The target is serine acetyltransferase from Bacteroidaceae.

Target sequence: MGVLINPHVSIGENTKIGNNCSIVGQGPYKNAPIIGNHVYIGPGAVIQGPVVIDDNVIIAPNCVVTKSVPQYAIVAGVPAKIIGDVRKLDYDIFKNESWNDNIHLYLENQEIH

Starting nanobody, numbered sequentially along the chain: QVQLVESGGGVVQPGRSLRLSCAASGFTFSINLMGWYRQAPGKQRELVARIYNDGDTTNYADSVKGRFTISRDNSKNTMYLQMNSLKPEDTAVYYCAARAVGPSGKLQDYWGQGTQVTVSS

Structure prediction before any mutation:
Amino acid sequence: MGVLINPHVSIGENTKIGNNCSIVGQGPYKNAPIIGNHVYIGPGAVIQGPVVIDDNVIIAPNCVVTKSVPQYAIVAGVPAKIIGDVRKLDYDIFKNESWNDNIHLYLENQEIH
Amino acid sequence: QVQLVESGGGVVQPGRSLRLSCAASGFTFSINLMGWYRQAPGKQRELVARIYNDGDTTNYADSVKGRFTISRDNSKNTMYLQMNSLKPEDTAVYYCAARAVGPSGKLQDYWGQGTQVTVSS
Repeated sequence: MGVLINPHVSIGENTKIGNNCSIVGQGPYKNAPIIGNHVYIGPGAVIQGPVVIDDNVIIAPNCVVTKSVPQYAIVAGVPAKIIGDVRKLDYDIFKNESWNDNIHLYLENQEIH
Repeated sequence: QVQLVESGGGVVQPGRSLRLSCAASGFTFSINLMGWYRQAPGKQRELVARIYNDGDTTNYADSVKGRFTISRDNSKNTMYLQMNSLKPEDTAVYYCAARAVGPSGKLQDYWGQGTQVTVSS
């Protein structure tokens, strides 16, 4: 299943996007989302409107983001809320080997799903 | 062409306040992320505060939380930094920065020339 990305969306380096995500603009707002560097966008997430996703952000699976997300934030839920800080993780989520597994375990240890 | 112009720097005594302004001009696109950075002599440039396009989402360095307030007037495309309870360690050149889609259609970072803030007795 594919990812829907508005052609005007800007995406930074080393950013990973899960399956079935929607990254789209909004009606009266001409600007598409701007996605920073080193961002993890979980499967099924929706990023909508003229919002900025800053560097080093984790967007949880199925999260709906309609407001800008500050650097190092971990956000989850509908609507998205800040649930953590990536600098406090015990592991680098962007290493090749287990970053999907590690982020899943982190999200399961929070009381937000 | 995008241009960022800082103002409001100066020399003040500890405990006093300053307000910095950054006027953005020449853009043919929206500016979605703005921030203040500072660099003290012999040190690396560090983030002070960021403000996002909605004007309500902000991020601060720990060293300035509770003392500095970033704000933004989108109708004037101007960003402000209110610096209260200034300390000698706040002495630095303060730079305005913006991240926006440039004329090429690609995301670009833009920097001002800096304004000096000196906090001393």

All structures and binding effects here are computed predictions, not measurements.

Problem: The binder's Asn32 rests against target Ile34 and Val52, and its Leu107 against target Ser10 and Ile34. What do N32P and L107I do?

Solution: Predicted affinity increases, and this becomes the working design. Pro32 keeps only target Ile34, while Ile107 adds target Ile11. Loop stiffening or a better nonpolar fit could contribute.

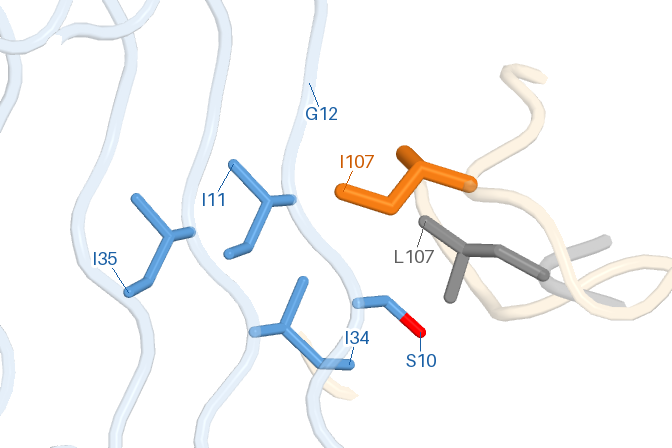
L107I beside target Ser10 to Gly12, Ile34 and Ile35, with the old side chain gray, the new orange and the target blue. Here and below, any dashes link polar atoms that lie close in one sampled model; the text follows the consensus of the predictions, so the two can differ.

Problem: Binder Arg50 forms a salt bridge with target Asp54. Binder Tyr52 contacts target Val52, Asp54, Ser68 and Pro70, hydrogen-bonding to Asp54 and the Gln71 backbone. What follows R50N and Y52V?

Solution: Predicted binding weakens greatly, and the pair is dropped. No reliable pose emerges, plausibly because charge pairing and hydrogen bonds disappear together.

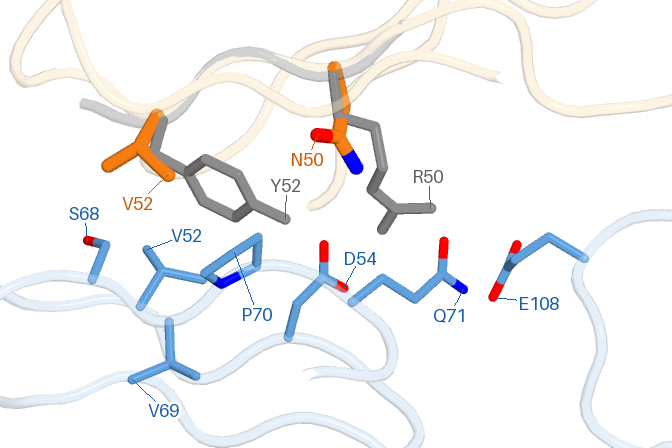
R50N and Y52V overlaid on the earlier pose, near target Val52, Asp54 and Pro70.

Problem: Binder Leu33 grazes target Val52 and Asp54, which binder Tyr52 also contacts. How do L33A and Y52L fare?

Solution: They come out ahead in the prediction and are kept. Leu52 retains target Val52 and Asp54 without tyrosine's hydrogen bonds, and Ala33 grazes Asp54. Binder Pro32 gains target Val52, Arg50 settles against target Asp54, and Ile107 shifts to target Gly12. Smaller side chains may let their neighbors sit closer.

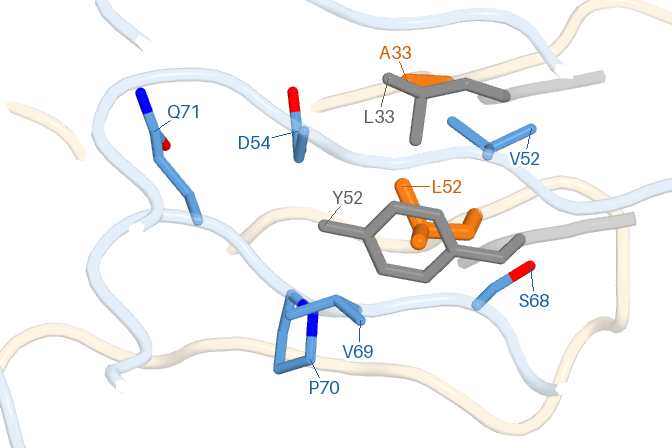
L33A and Y52L near target Val52, Asp54 and Ser68 to Gln71.

Problem: Binder Leu52 touches target Val52 and Asp54, and Ile107 touches target Gly12 and Gly36. What about L52F with I107L?

Solution: Predicted affinity decreases, so neither is kept. Phe52 adds target Ser68 and Leu107 moves to target Ile34, but binder Pro32 and Arg50 lose their newly gained packing. The ring may displace them.

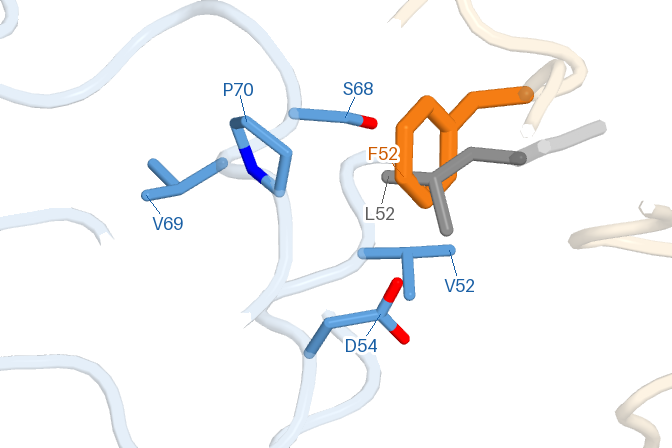
L52F near target Val52, Asp54 and Ser68.

Problem: Binder Pro32 lies against target Ile34 and Val52, sharing the latter with Leu52. What happens with the reversions P32N and L52Y?

Solution: They are predicted to be roughly neutral, and the working design stands. Asn32 holds only target Ile34, while Tyr52 regains target Ser68, Pro70 and the Asp54 hydrogen bond. Gains and losses may cancel.

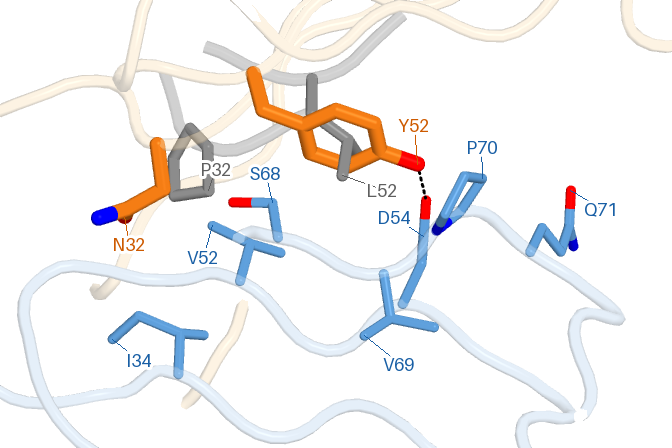
P32N and L52Y near target Ile34, Val52, Asp54 and Pro70.

Problem: Binder Asn53 skims target Val52, and Arg99 forms salt bridges with target Asp54 and Asp55. What do N53W and R99N do?

Solution: They are predicted to be strongly deleterious and are discarded. The binder sits differently, with Trp53 on target Ile34 to Gly36 and Val52, and Asn99 on target Ile5 and Pro7. Lost charge or added bulk could drive the move.

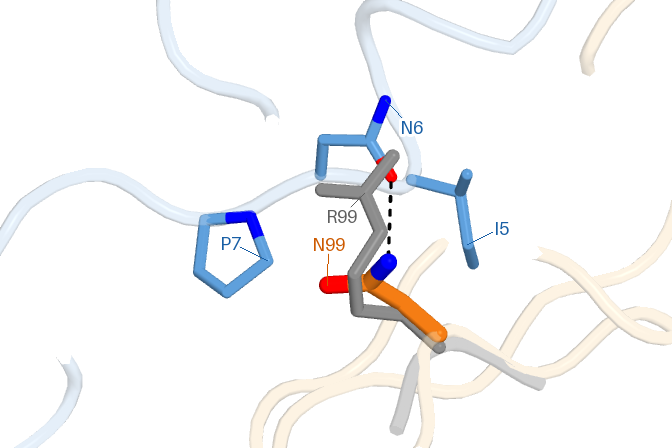
R99N near target Ile5, Asn6 and Pro7, with the old binder overlaid on the new pose.

Problem: Binder Ala33 lightly brushes target Asp54, while Leu52 contacts target Val52 and Asp54. How do A33G and L52Y fare?

Solution: They fall far behind in the prediction and are dropped. Gly33 grazes target Val52, and Tyr52 makes the same contacts as in the neutral round. This casts suspicion on glycine's flexibility, although that round also changed position 32.

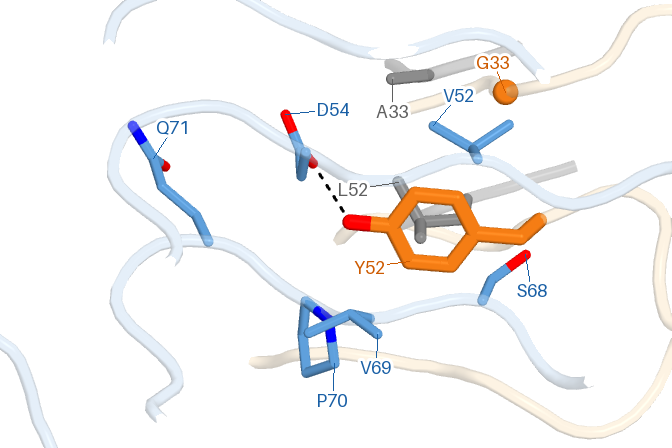
A33G and L52Y near target Val52, Asp54 and Ser68 to Gln71.

Problem: Binder Pro32 covers target Ile34 and Val52, and Arg50 pairs with target Asp54. What follows P32F and R50N?

Solution: Predicted affinity drops sharply, and neither is adopted. The binder cannot be placed with confidence, perhaps from losing the salt bridge or from crowding by phenylalanine.

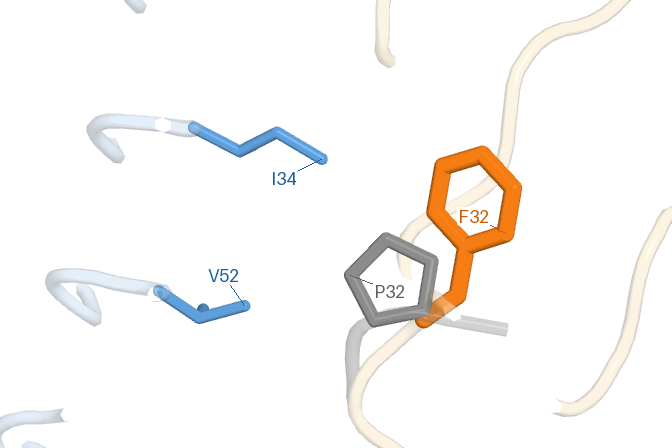
P32F overlaid on the earlier pose, beside target Ile34 and Val52.

Problem: P32Y replaces the binder's proline on target Ile34 and Val52, and R99H its arginine at target Asp54 and Asp55. What results?

Solution: The pair is predicted to weaken binding greatly and is set aside. The pose is uncertain. Histidine, shorter and mostly uncharged, probably pairs poorly with aspartates, and tyrosine may not fit.

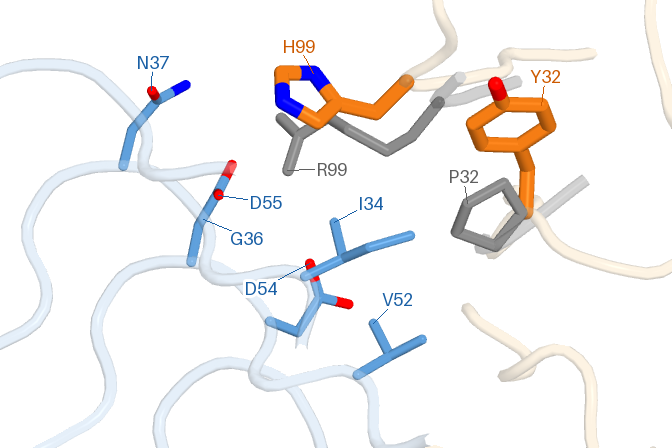
P32Y and R99H overlaid on the earlier pose, near target Ile34, Val52, Asp54 and Asp55.

Problem: Binder Leu52 meets target Val52 and Asp54, and Ile107 meets target Gly12 and Gly36. What do L52Q and I107H do?

Solution: Predicted affinity falls steeply, leaving the working design unchanged. No dependable pose is found. Both substitutions add polarity, which may undermine nonpolar packing.

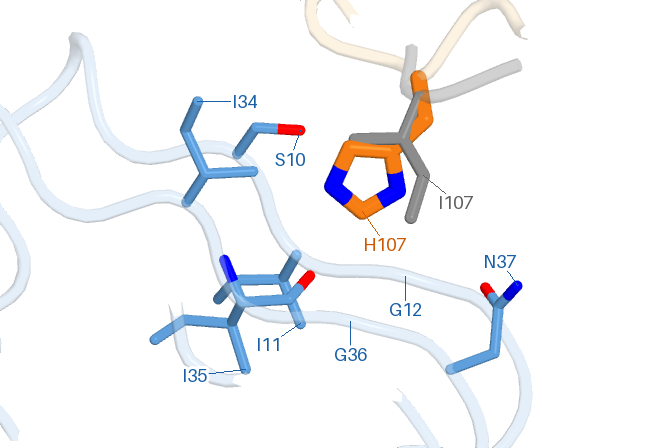
I107H near target Ser10 to Gly12 and Ile34 to Asn37.

Problem: Binder Arg50 bridges to target Asp54, while Thr58 just reaches target Pro70. How do R50L and T58V fare?

Solution: They come out far behind in the prediction and are dropped. The binder's placement is unresolved. Leucine cannot pair with aspartate, a likelier cause than the peripheral valine.

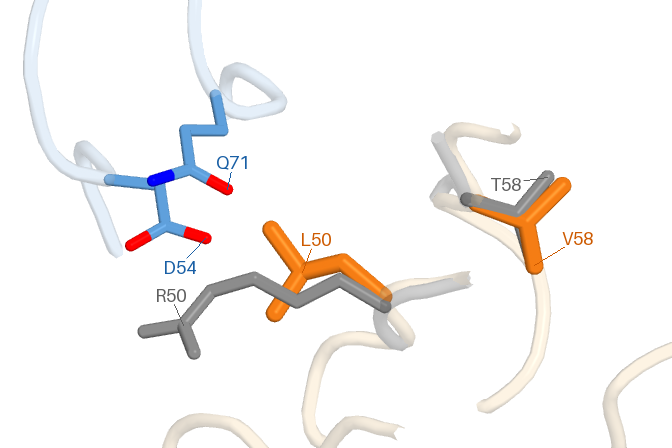
R50L and T58V overlaid on the earlier pose, near target Asp54 and Gln71.

Problem: Binder Arg50 and Arg99 share target Asp54, and Arg99 also engages target Asp55. What about R50K with R99H?

Solution: Predicted binding is much weaker, so both arginines stay. No convincing pose appears. Lysine keeps the charge but has less reach, though histidine alone might explain the loss.

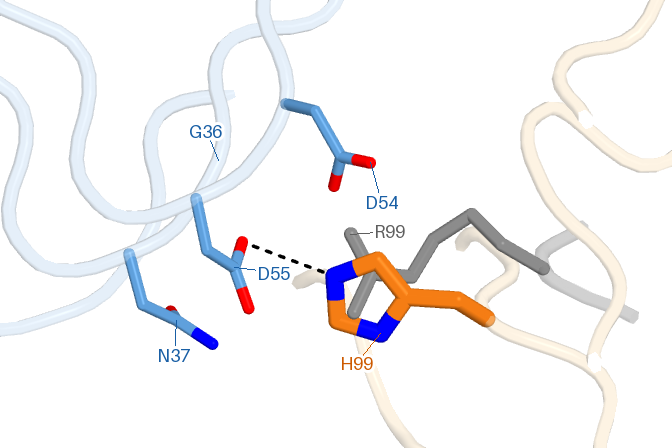
R99H near target Gly36, Asn37, Asp54 and Asp55.

Problem: The binder's own Asp54 grazes target Ser68, and its Thr57 rests on target Pro70. What follows D54Y and T57M?

Solution: They are predicted to be highly deleterious and are not kept. Tyr54 brushes target Lys30 and Met57 adds target Ser68, but binder Pro32 loses target Val52 and Ile107 leaves the target glycines. Bulk at the edge may disturb central packing.

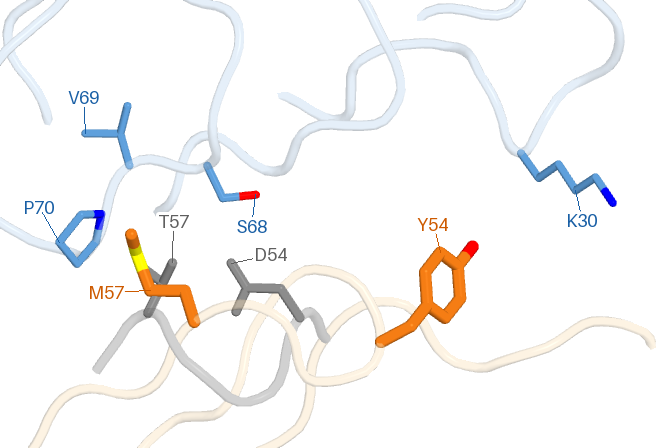
D54Y and T57M near target Lys30 and Ser68 to Pro70.

Problem: With binder Pro32 on target Ile34 and Val52, and Arg99 at target Asp54 and Asp55, what do P32M and R99M do?

Solution: Predicted affinity decreases greatly, and the pair is discarded. No trustworthy pose remains. Methionine offers neither proline's rigidity nor arginine's charge, and either could matter.

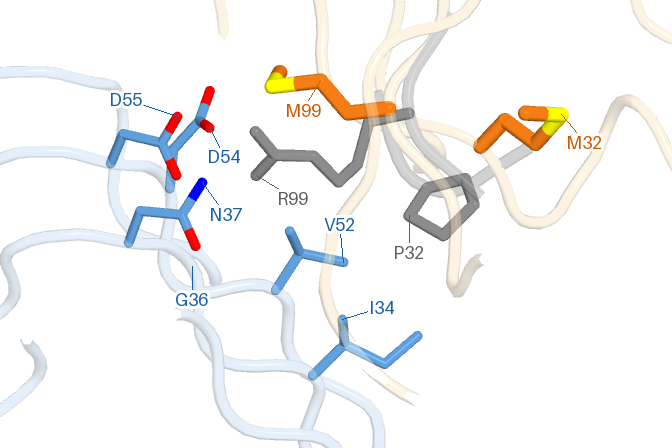
P32M and R99M overlaid on the earlier pose, near target Ile34, Val52, Asp54 and Asp55.

Problem: Binder Phe29 has no lasting target contact, and Asn53 only skims target Val52. How do F29Y and N53F fare?

Solution: They are predicted to weaken binding severely and are dropped. Tyr29 meets target Lys30, Phe53 finds no stable partner, and binder Arg99 loses its bridge to target Asp54. The substitutions may disrupt charge pairing indirectly.

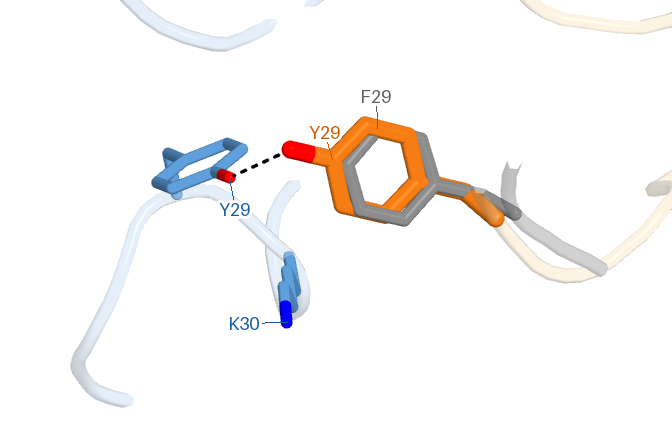
Binder F29Y beside the target's Tyr29 and Lys30.

Problem: Neither binder Ser104 nor Gln108 consistently touches the target. What follows S104G and Q108A?

Solution: They are predicted to be beneficial and join the working design. Neither new residue makes steady target contact, so contacts do not explain the gain.

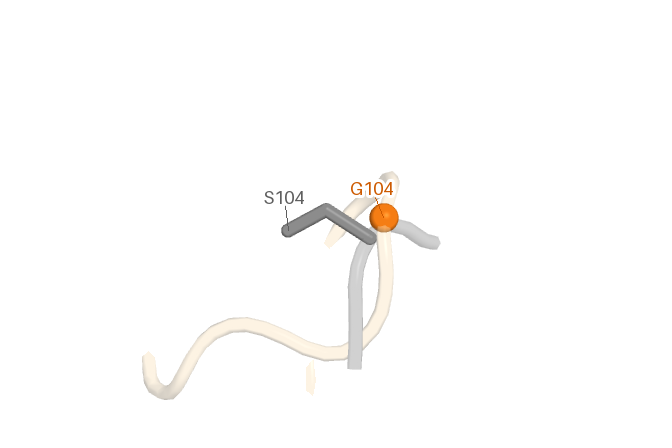
S104G, with no target residue close enough to draw.

The best design carries N32P, L33A, Y52L, S104G, L107I and Q108A. It comes out far ahead of the start in the prediction, with a confidently modelled interface.

Final sequence: QVQLVESGGGVVQPGRSLRLSCAASGFTFSIPAMGWYRQAPGKQRELVARILNDGDTTNYADSVKGRFTISRDNSKNTMYLQMNSLKPEDTAVYYCAARAVGPGGKIADYWGQGTQVTVSS

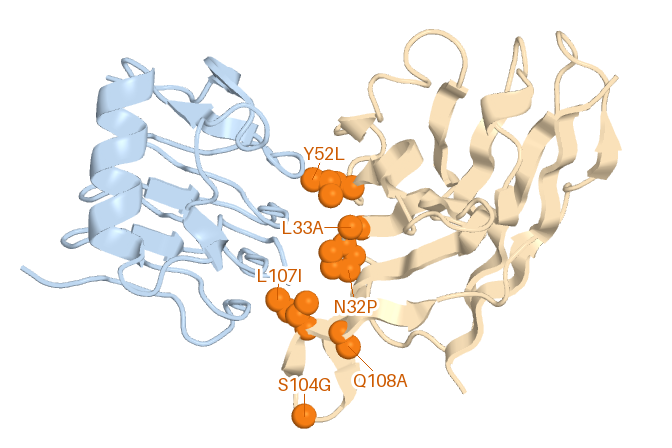
The final complex, with the target pale blue, the binder pale orange and substituted side chains as orange spheres.

The predictions favor arginines at binder positions 50 and 99, paired with target Asp54 and Asp55. Every variant replacing either falls far behind, though always alongside a second substitution. Nearby, they favor compact nonpolar residues: Pro32 on target Ile34 and Val52, Leu52 on target Val52 and Asp54, and alanine at 33. Tyrosine at 52 appears tolerable in some combinations.

At the edges, binder Thr57 lies along target Ser68 to Pro70, Asn59 hydrogen-bonds to the target's Gln71 backbone, and Ile107, whose partners vary, ends on target Ser10. With the caution that all substitutions come in pairs, the predictions argue against losing either arginine, bulky residues at binder positions 32, 53, 54 and 57, glycine at 33, and making 52 and 107 polar together.